# A nanobody against an HK97 gp10 family protein

The target is a phage protein of the HK97 gp10 family, from Bacillota, and the sequence used here may be a single domain of it. Its binding site is mostly helical, mixing small hydrophobic patches with charged side chains.

Target sequence: MSIKRCWYIMFKDNSKEVKKALENAINNSLEDIGKVGMAESQLRTPVDTGKLRRSQTYQVDNKNKHVDIGVTQEAPYGVFVELGTSRQQSQPFLRDGIMNNIDKFQNIIDKHLRKLR

Starting nanobody: QVQLVESGGGSVQAGGSLRLSCAASGRTLDNYLIAWFRQAPGKERENVAVILWYTGSTYYAESVKGRFTISRDNAKNTVYLQMNSLKPEDTAVYYCAAMELQPFDIGDPSDYSYWGQGTQVTVSS

A model of the two together, with the target as the first chain:
Amino acid sequence: MSIKRCWYIMFKDNSKEVKKALENAINNSLEDIGKVGMAESQLRTPVDTGKLRRSQTYQVDNKNKHVDIGVTQEAPYGVFVELGTSRQQSQPFLRDGIMNNIDKFQNIIDKHLRKLR
Amino acid sequence: QVQLVESGGGSVQAGGSLRLSCAASGRTLDNYLIAWFRQAPGKERENVAVILWYTGSTYYAESVKGRFTISRDNAKNTVYLQMNSLKPEDTAVYYCAAMELQPFDIGDPSDYSYWGQGTQVTVSS
């Protein structure tokens, strides 16, 4: 997701401080998106065991400006629940948790960017 | 600190309806999960429904799907549990609980930091 388009006009005179403040706002946004996205995935997890739900996590990569949301090795069968098999219909808890909430994630980003004003 | 106060419990005949309320105070709930748990005599506390405050997304235990609806009212800082088609096995003390978002299990009572006092629901045959 690119967030480069509109902020340049606001901060031309203090570019180092603006750049640092923008980096902080992006990091905080990615943390919040990770938390919300992980929770949305857990709410959709179809197996009534805590292991698959408990095995979900997120990781922010500040350098590359993205967040990963996924399942750890403690529940390796999660990929088969997510994608399905020849015997089991797909139950895409991760994909749906993320894709159904893109507008909410954009609002999180907007919230943090407003703090720069 | 989040403070939770439940209300709306009572006695009802099987097939009836009740609406529970959970009024929250102390903080905005934007980063919180709110859940209803219940505990029948001699049983462990179990999750009934969950709502993610920010998004409004919900989860339901299988035993209540299609009969119970969790919702929220942002203006009143309140979560509701509409309970329809009640059965005697729904008899329990119902608790409202809250946790801040973190890596967790949404159905595990030990992950929730704030709890209300509970409200009794009794469903007679």

Residues are numbered sequentially along each chain, without an antibody numbering scheme. No experimental measurements are involved: every structure and binding effect is a computational prediction. Each candidate is made from, and compared with, the best design so far, called the current lead.

## CDR2 and the arginine patch

The first candidate carries T58I in CDR2, and its predicted effect on binding is neutral. The threonine only grazes target L43, and the isoleucine makes no steady contact, so its extra hydrophobic surface apparently has no partner. Binder D105 also loses its salt bridge to target R53. The starting design remains the lead.

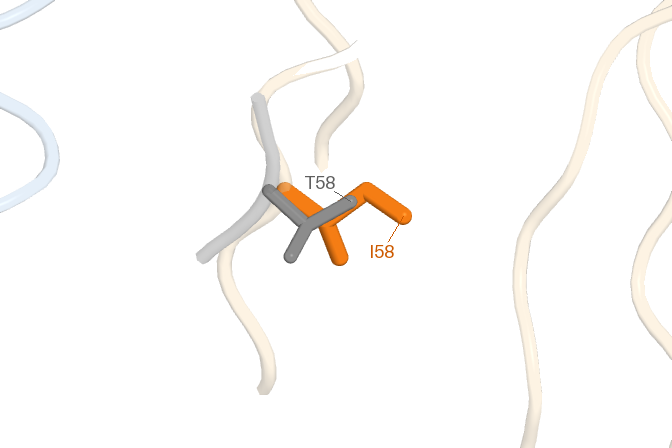
T58I is shown with no target residue close enough to draw; in the close-ups, old side chains are gray, new ones orange and target residues blue. These views use one predicted model apiece and draw its polar contacts as dashes; the text counts only contacts that most of the models share.

Computationally, the candidate with Y54F, also in CDR2, binds comparably to the lead and is not retained. The tyrosine hydrogen-bonds to the backbone of target K104 and lies against K104 and I108. Phenylalanine gives up the bond, keeps the packing and adds target V36, suggesting that the hydroxyl is dispensable.

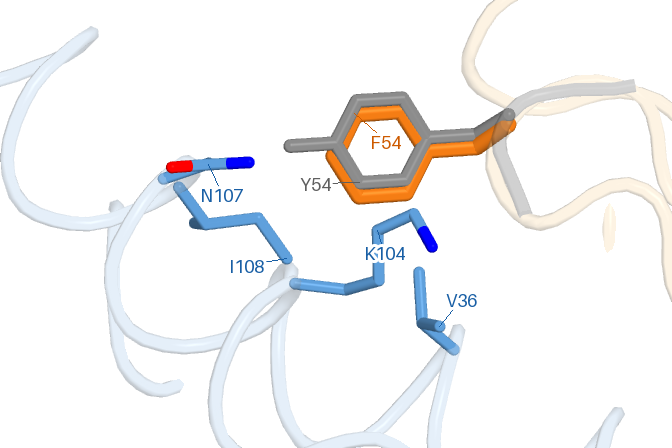
Y54F is shown with target V36, K104, N107 and I108.

Pairing L33P in CDR1 with D105Y in CDR3 sends predicted binding sharply downward, and the pair is discarded. In the lead, L33 brushes target L43, while D105 forms salt bridges with target R53 and R54. The candidate cannot be placed reliably, so its contacts are unknown. Removing an acid from between arginines could be costly, but so could a proline that distorts CDR1.

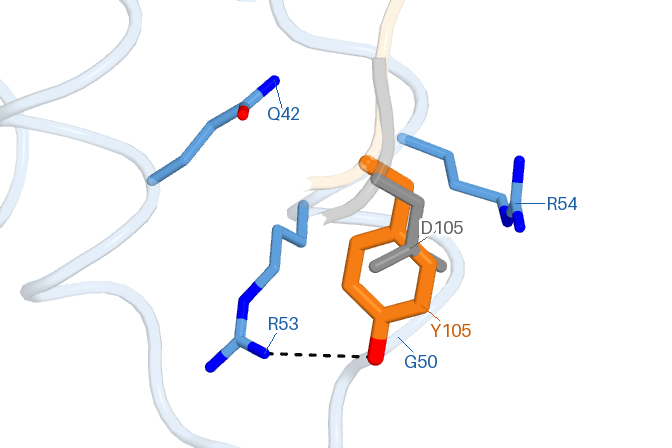
D105Y is shown with target Q42, G50, R53 and R54.

## The loops along the central helix

When L52N and Y54P are modelled together in CDR2, the complex is about as stable as before, and the lead stands. Leucine rests against target A39 and E40, whereas asparagine hydrogen-bonds to E40. Proline gives up the tyrosine's contacts and only skims target V36 and K104. In CDR3, I106 gains a backbone hydrogen bond to target Q42, while F104 stops packing against it. New polar contacts may offset the lost packing.

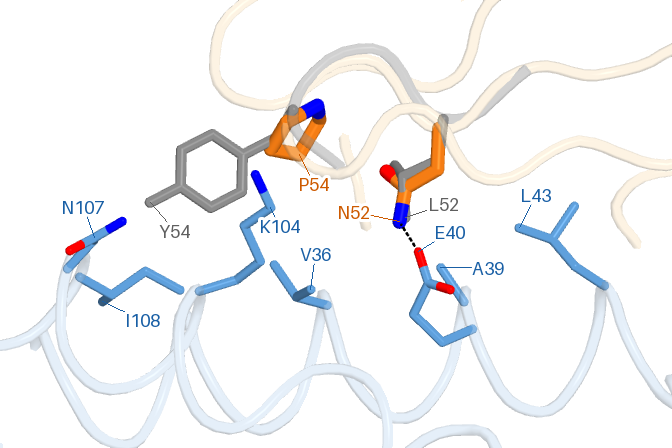
L52N and Y54P are shown with target V36, A39, E40, L43, K104 and I108.

Y54R in CDR2 and L101Q in CDR3 together make the nanobody bind far worse in the prediction, and both are dropped. No trustworthy binding mode emerges. The arginine replaces a ring beside target K104, where like charges could repel. The glutamine puts a polar amide where leucine covers target K35, V36 and A39. Either change could be responsible.

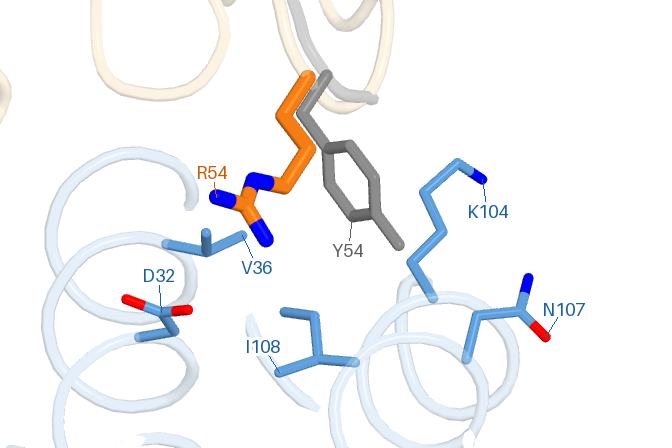
Y54R is shown with target D32, V36, K104, N107 and I108.

The computed effect of L52Y with Y59F, both in CDR2, is neutral. Tyrosine keeps the leucine's contacts with target A39 and E40 and extends to V36 and L43. At position 59, light contact with target L43 and R53 becomes packing against L43 and V47, and binder I106 gains a backbone hydrogen bond to target Q42. These contacts do not explain the lack of gain, and the lead is unchanged.

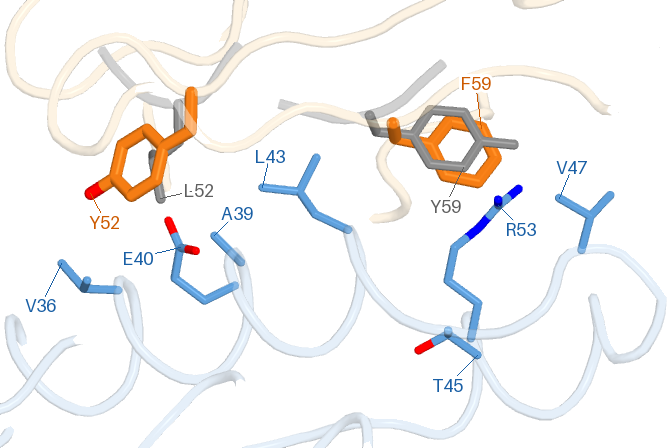
L52Y and Y59F are shown with target V36, A39, E40, L43, V47 and R53.

With Y54Q alone, the nanobody is computed to bind much as the lead does, so tyrosine stays. Glutamine keeps contact with target I108 but loses the hydrogen bond and packing at K104, and binder I106 lets go of target R53. Position 54 evidently does not need an aromatic ring.

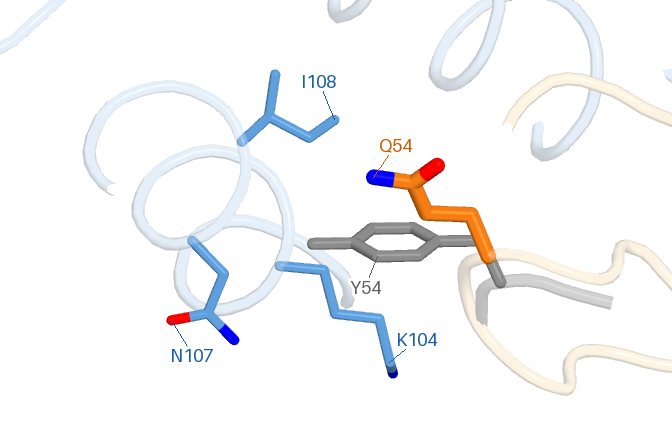
Y54Q is shown with target K104, N107 and I108.

I106P in CDR3 leaves predicted binding level and is not adopted. Isoleucine sits against target Q42, L43 and R53, and proline retains L43 and R53, while binder N31 gains a hydrogen bond to target D32. A smaller nonpolar side chain seems sufficient here.

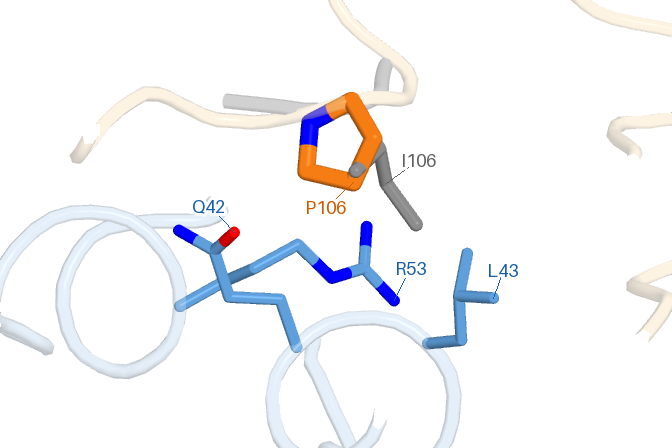
I106P is shown with target Q42, L43 and R53.

Modelling L52W with S57N in CDR2 greatly destabilizes the complex, and the pair is set aside. In the lead, L52 lies over target A39 and E40, and S57 hydrogen-bonds to E40. The candidate's placement is too uncertain to read new contacts. Tryptophan may exceed the space that accepted tyrosine, or asparagine may fit poorly against the glutamate.

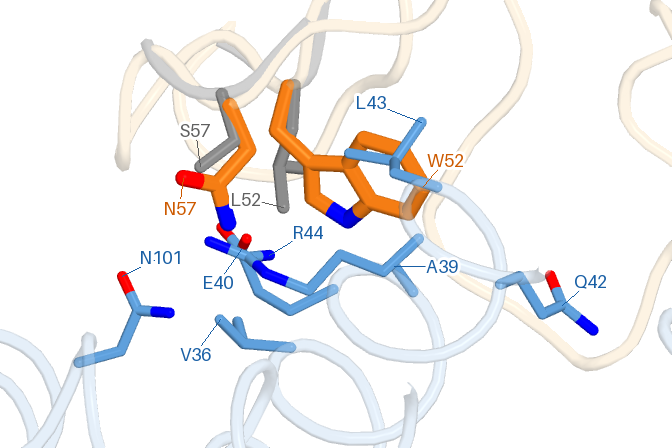
L52W and S57N, laid onto the earlier design's pose, are shown with target V36, A39, E40, Q42 and L43.

P103L in CDR3 makes the nanobody bind no differently in the model, and proline is kept. Proline contacts target M38, and leucine keeps that contact while reaching T57 on a target strand. There appears to be room for a longer side chain, but no reward for it.

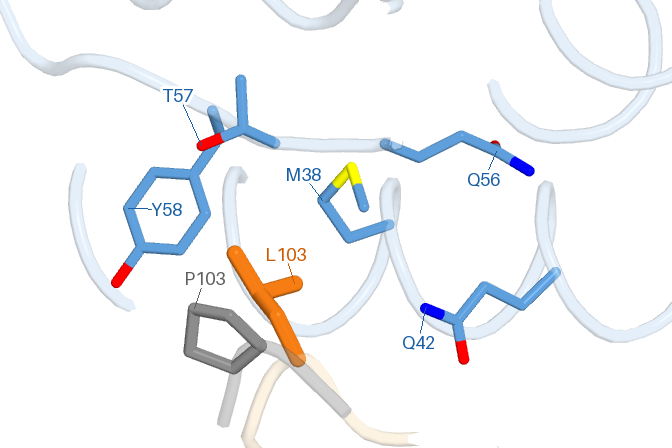
P103L is shown with target M38, Q42, Q56, T57 and Y58.

## CDR1, CDR3 and the surface around target K35

The predicted effect of L52F in CDR2 with L101R in CDR3 is strongly negative, and neither is carried forward. The leucines cover the target helix from K35 to E40, and the model finds no dependable arrangement for their replacements. Since position 52 accepted tyrosine in another pairing, suspicion falls on the long, positive arginine near target K35, though this candidate does not isolate it.

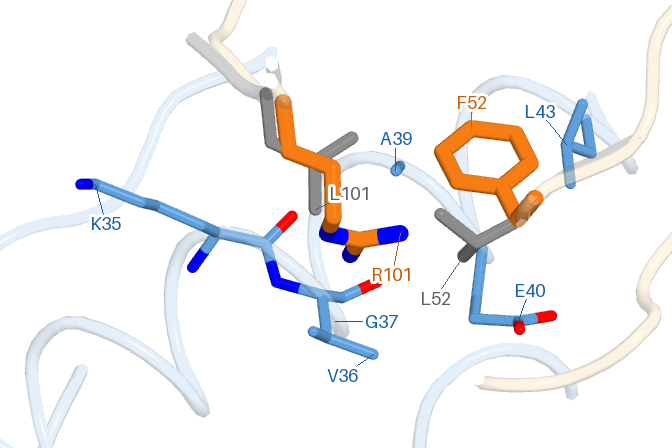
L52F and L101R, laid onto the earlier design's pose, are shown with target K35, V36, A39, E40 and L43.

Computationally, the candidate with L101P alone compares favorably with the current lead and replaces it. Proline keeps the leucine's contacts with target K35 and A39 but releases V36. Around it, binder L33 settles against target A39, E100 forms a salt bridge with target K35, and the Q102 backbone hydrogen-bonds to target Q42, although F104 loses its packing there. The compact, rigid ring may shape CDR3 so that neighboring residues seat better.

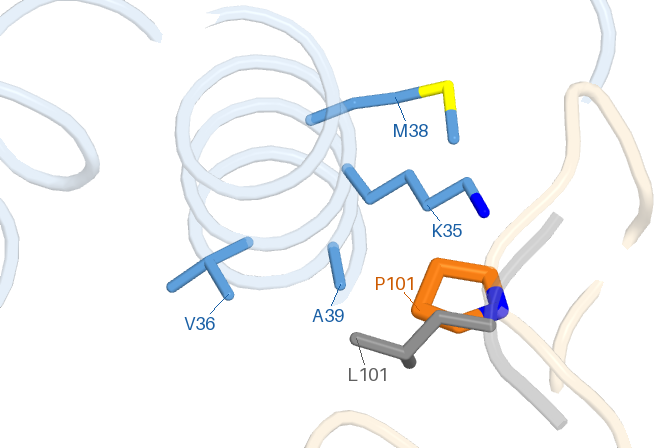
L101P is shown with target K35, V36, M38 and A39.

Adding N31L in CDR1 and G107L in CDR3 moves predicted binding upward, and this candidate becomes the current lead. N31 lightly touches target D32, K35 and V36, whereas leucine lies firmly against D32. G107 hardly reaches target R53, but leucine packs against it. Binder Y54 loses contact with target V36, I106 with R53, and E100 its salt bridge to K35. The leucines plausibly cover the hydrocarbon portions of charged side chains, but their separate contributions are unknown.

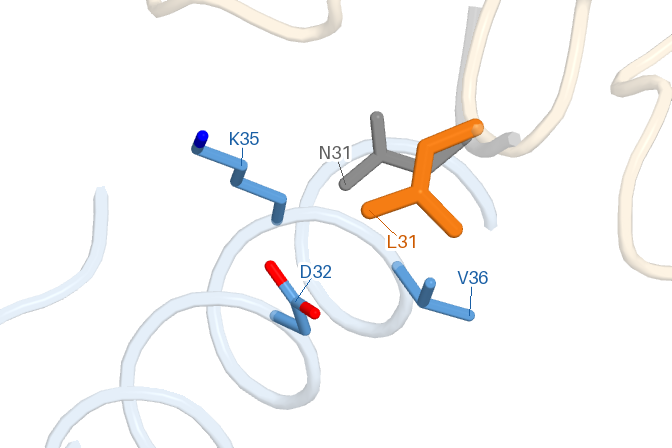
N31L is shown with target D32, K35 and V36.

When D30R is modelled in CDR1, the stability of the complex is essentially unaffected, and aspartate stays. The aspartate pairs with target K111, and the arginine pairs with target D32 instead. Binder L31 also reaches target V36, and the bridge from E100 to target K35 returns. With opposite charges nearby, the reversal seems simply to exchange partners.

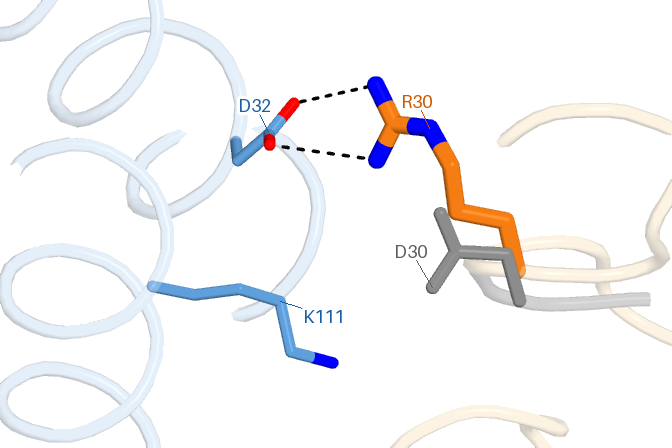
D30R is shown with target D32 and K111.

P101W in CDR3 is expected to make the nanobody bind far worse, so proline remains. Tryptophan still contacts target K35 and A39, but its surroundings shift. Binder L33 leaves target A39, P103 leaves target T57, and Q102 loses its backbone bond to target Q42. New contacts from L52 to target L43, T55 to K104 and the I106 backbone to Q42 do not compensate. The bulky ring probably undoes the seating that proline allows.

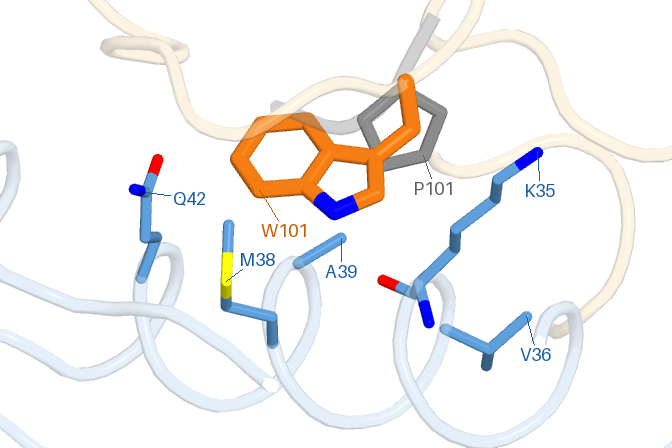
P101W is shown with target K35, V36, M38, A39 and Q42.

The computed effect of L33I in CDR1 with T55V in CDR2 is negative, and the lead is kept. Where leucine rests on target A39, isoleucine only grazes A39 and Q42. Valine contacts target E40 and K104 but lacks the hydroxyl that bonds threonine to E40. Binder P101 also loses target A39, while L31, L52 and L107 gain contact with target V36, L43 and V47, respectively. Poorer coverage of A39, the missing hydrogen bond, or both may account for the decline.

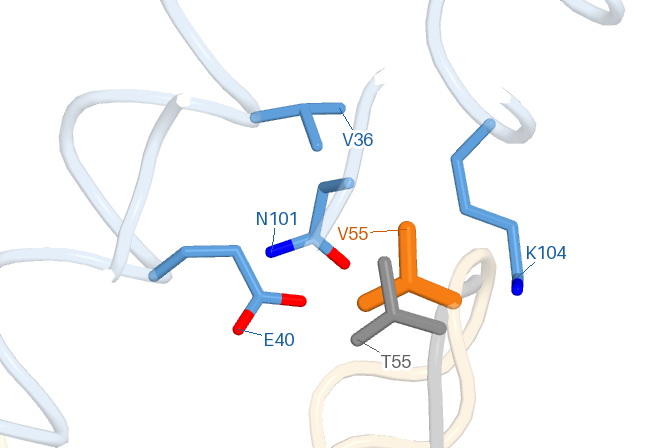
T55V is shown with target V36, E40, N101 and K104.

## The interface as a whole

The best design carries N31L, L101P and G107L. It is predicted to bind far better than the starting nanobody, with a confidently modelled interface.

Final nanobody: QVQLVESGGGSVQAGGSLRLSCAASGRTLDLYLIAWFRQAPGKERENVAVILWYTGSTYYAESVKGRFTISRDNAKNTVYLQMNSLKPEDTAVYYCAAMEPQPFDILDPSDYSYWGQGTQVTVSS

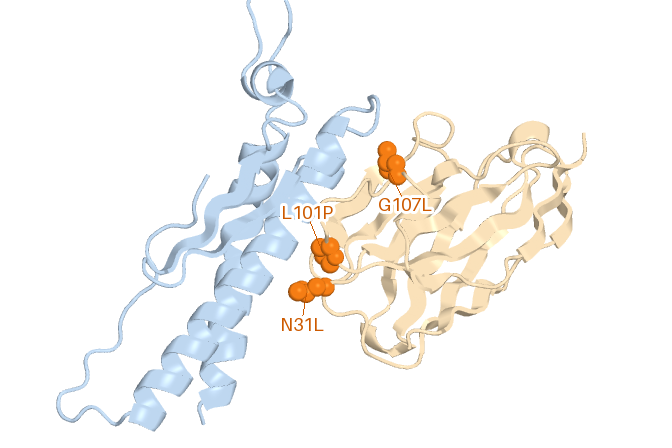
The final complex is shown with the target pale blue, the binder pale orange and side chains that differ from the start as orange spheres.

The predictions favor close nonpolar coverage of the target's central helix. Binder L33, L52 and P101 gather around target A39, V50 and I106 meet L43, and P103 meets M38. Position 101 has the clearest preference, with compact proline favored over leucine and strongly over tryptophan. Leucines at 31 and 107, tested only together, are favored against target D32 and R53.

The favored design also supplies polar partners: the hydroxyls of binder T55 and S57 for target E40, the backbone of Q102 and F104 for Q42, D105 for R53, and D108 and D111 for R54. Binder positions 30, 54, 58, 103 and 106 tolerate some substitution without predicted gain.

The predictions argue against bulk at 101. More tentatively, because these mutations come in pairs, they discourage glutamine or arginine at 101, arginine at 54, tryptophan at 52, and replacing L33, T55, S57 or D105. Throughout, how well the loops seat together appears to matter more than how much target surface any single side chain can reach.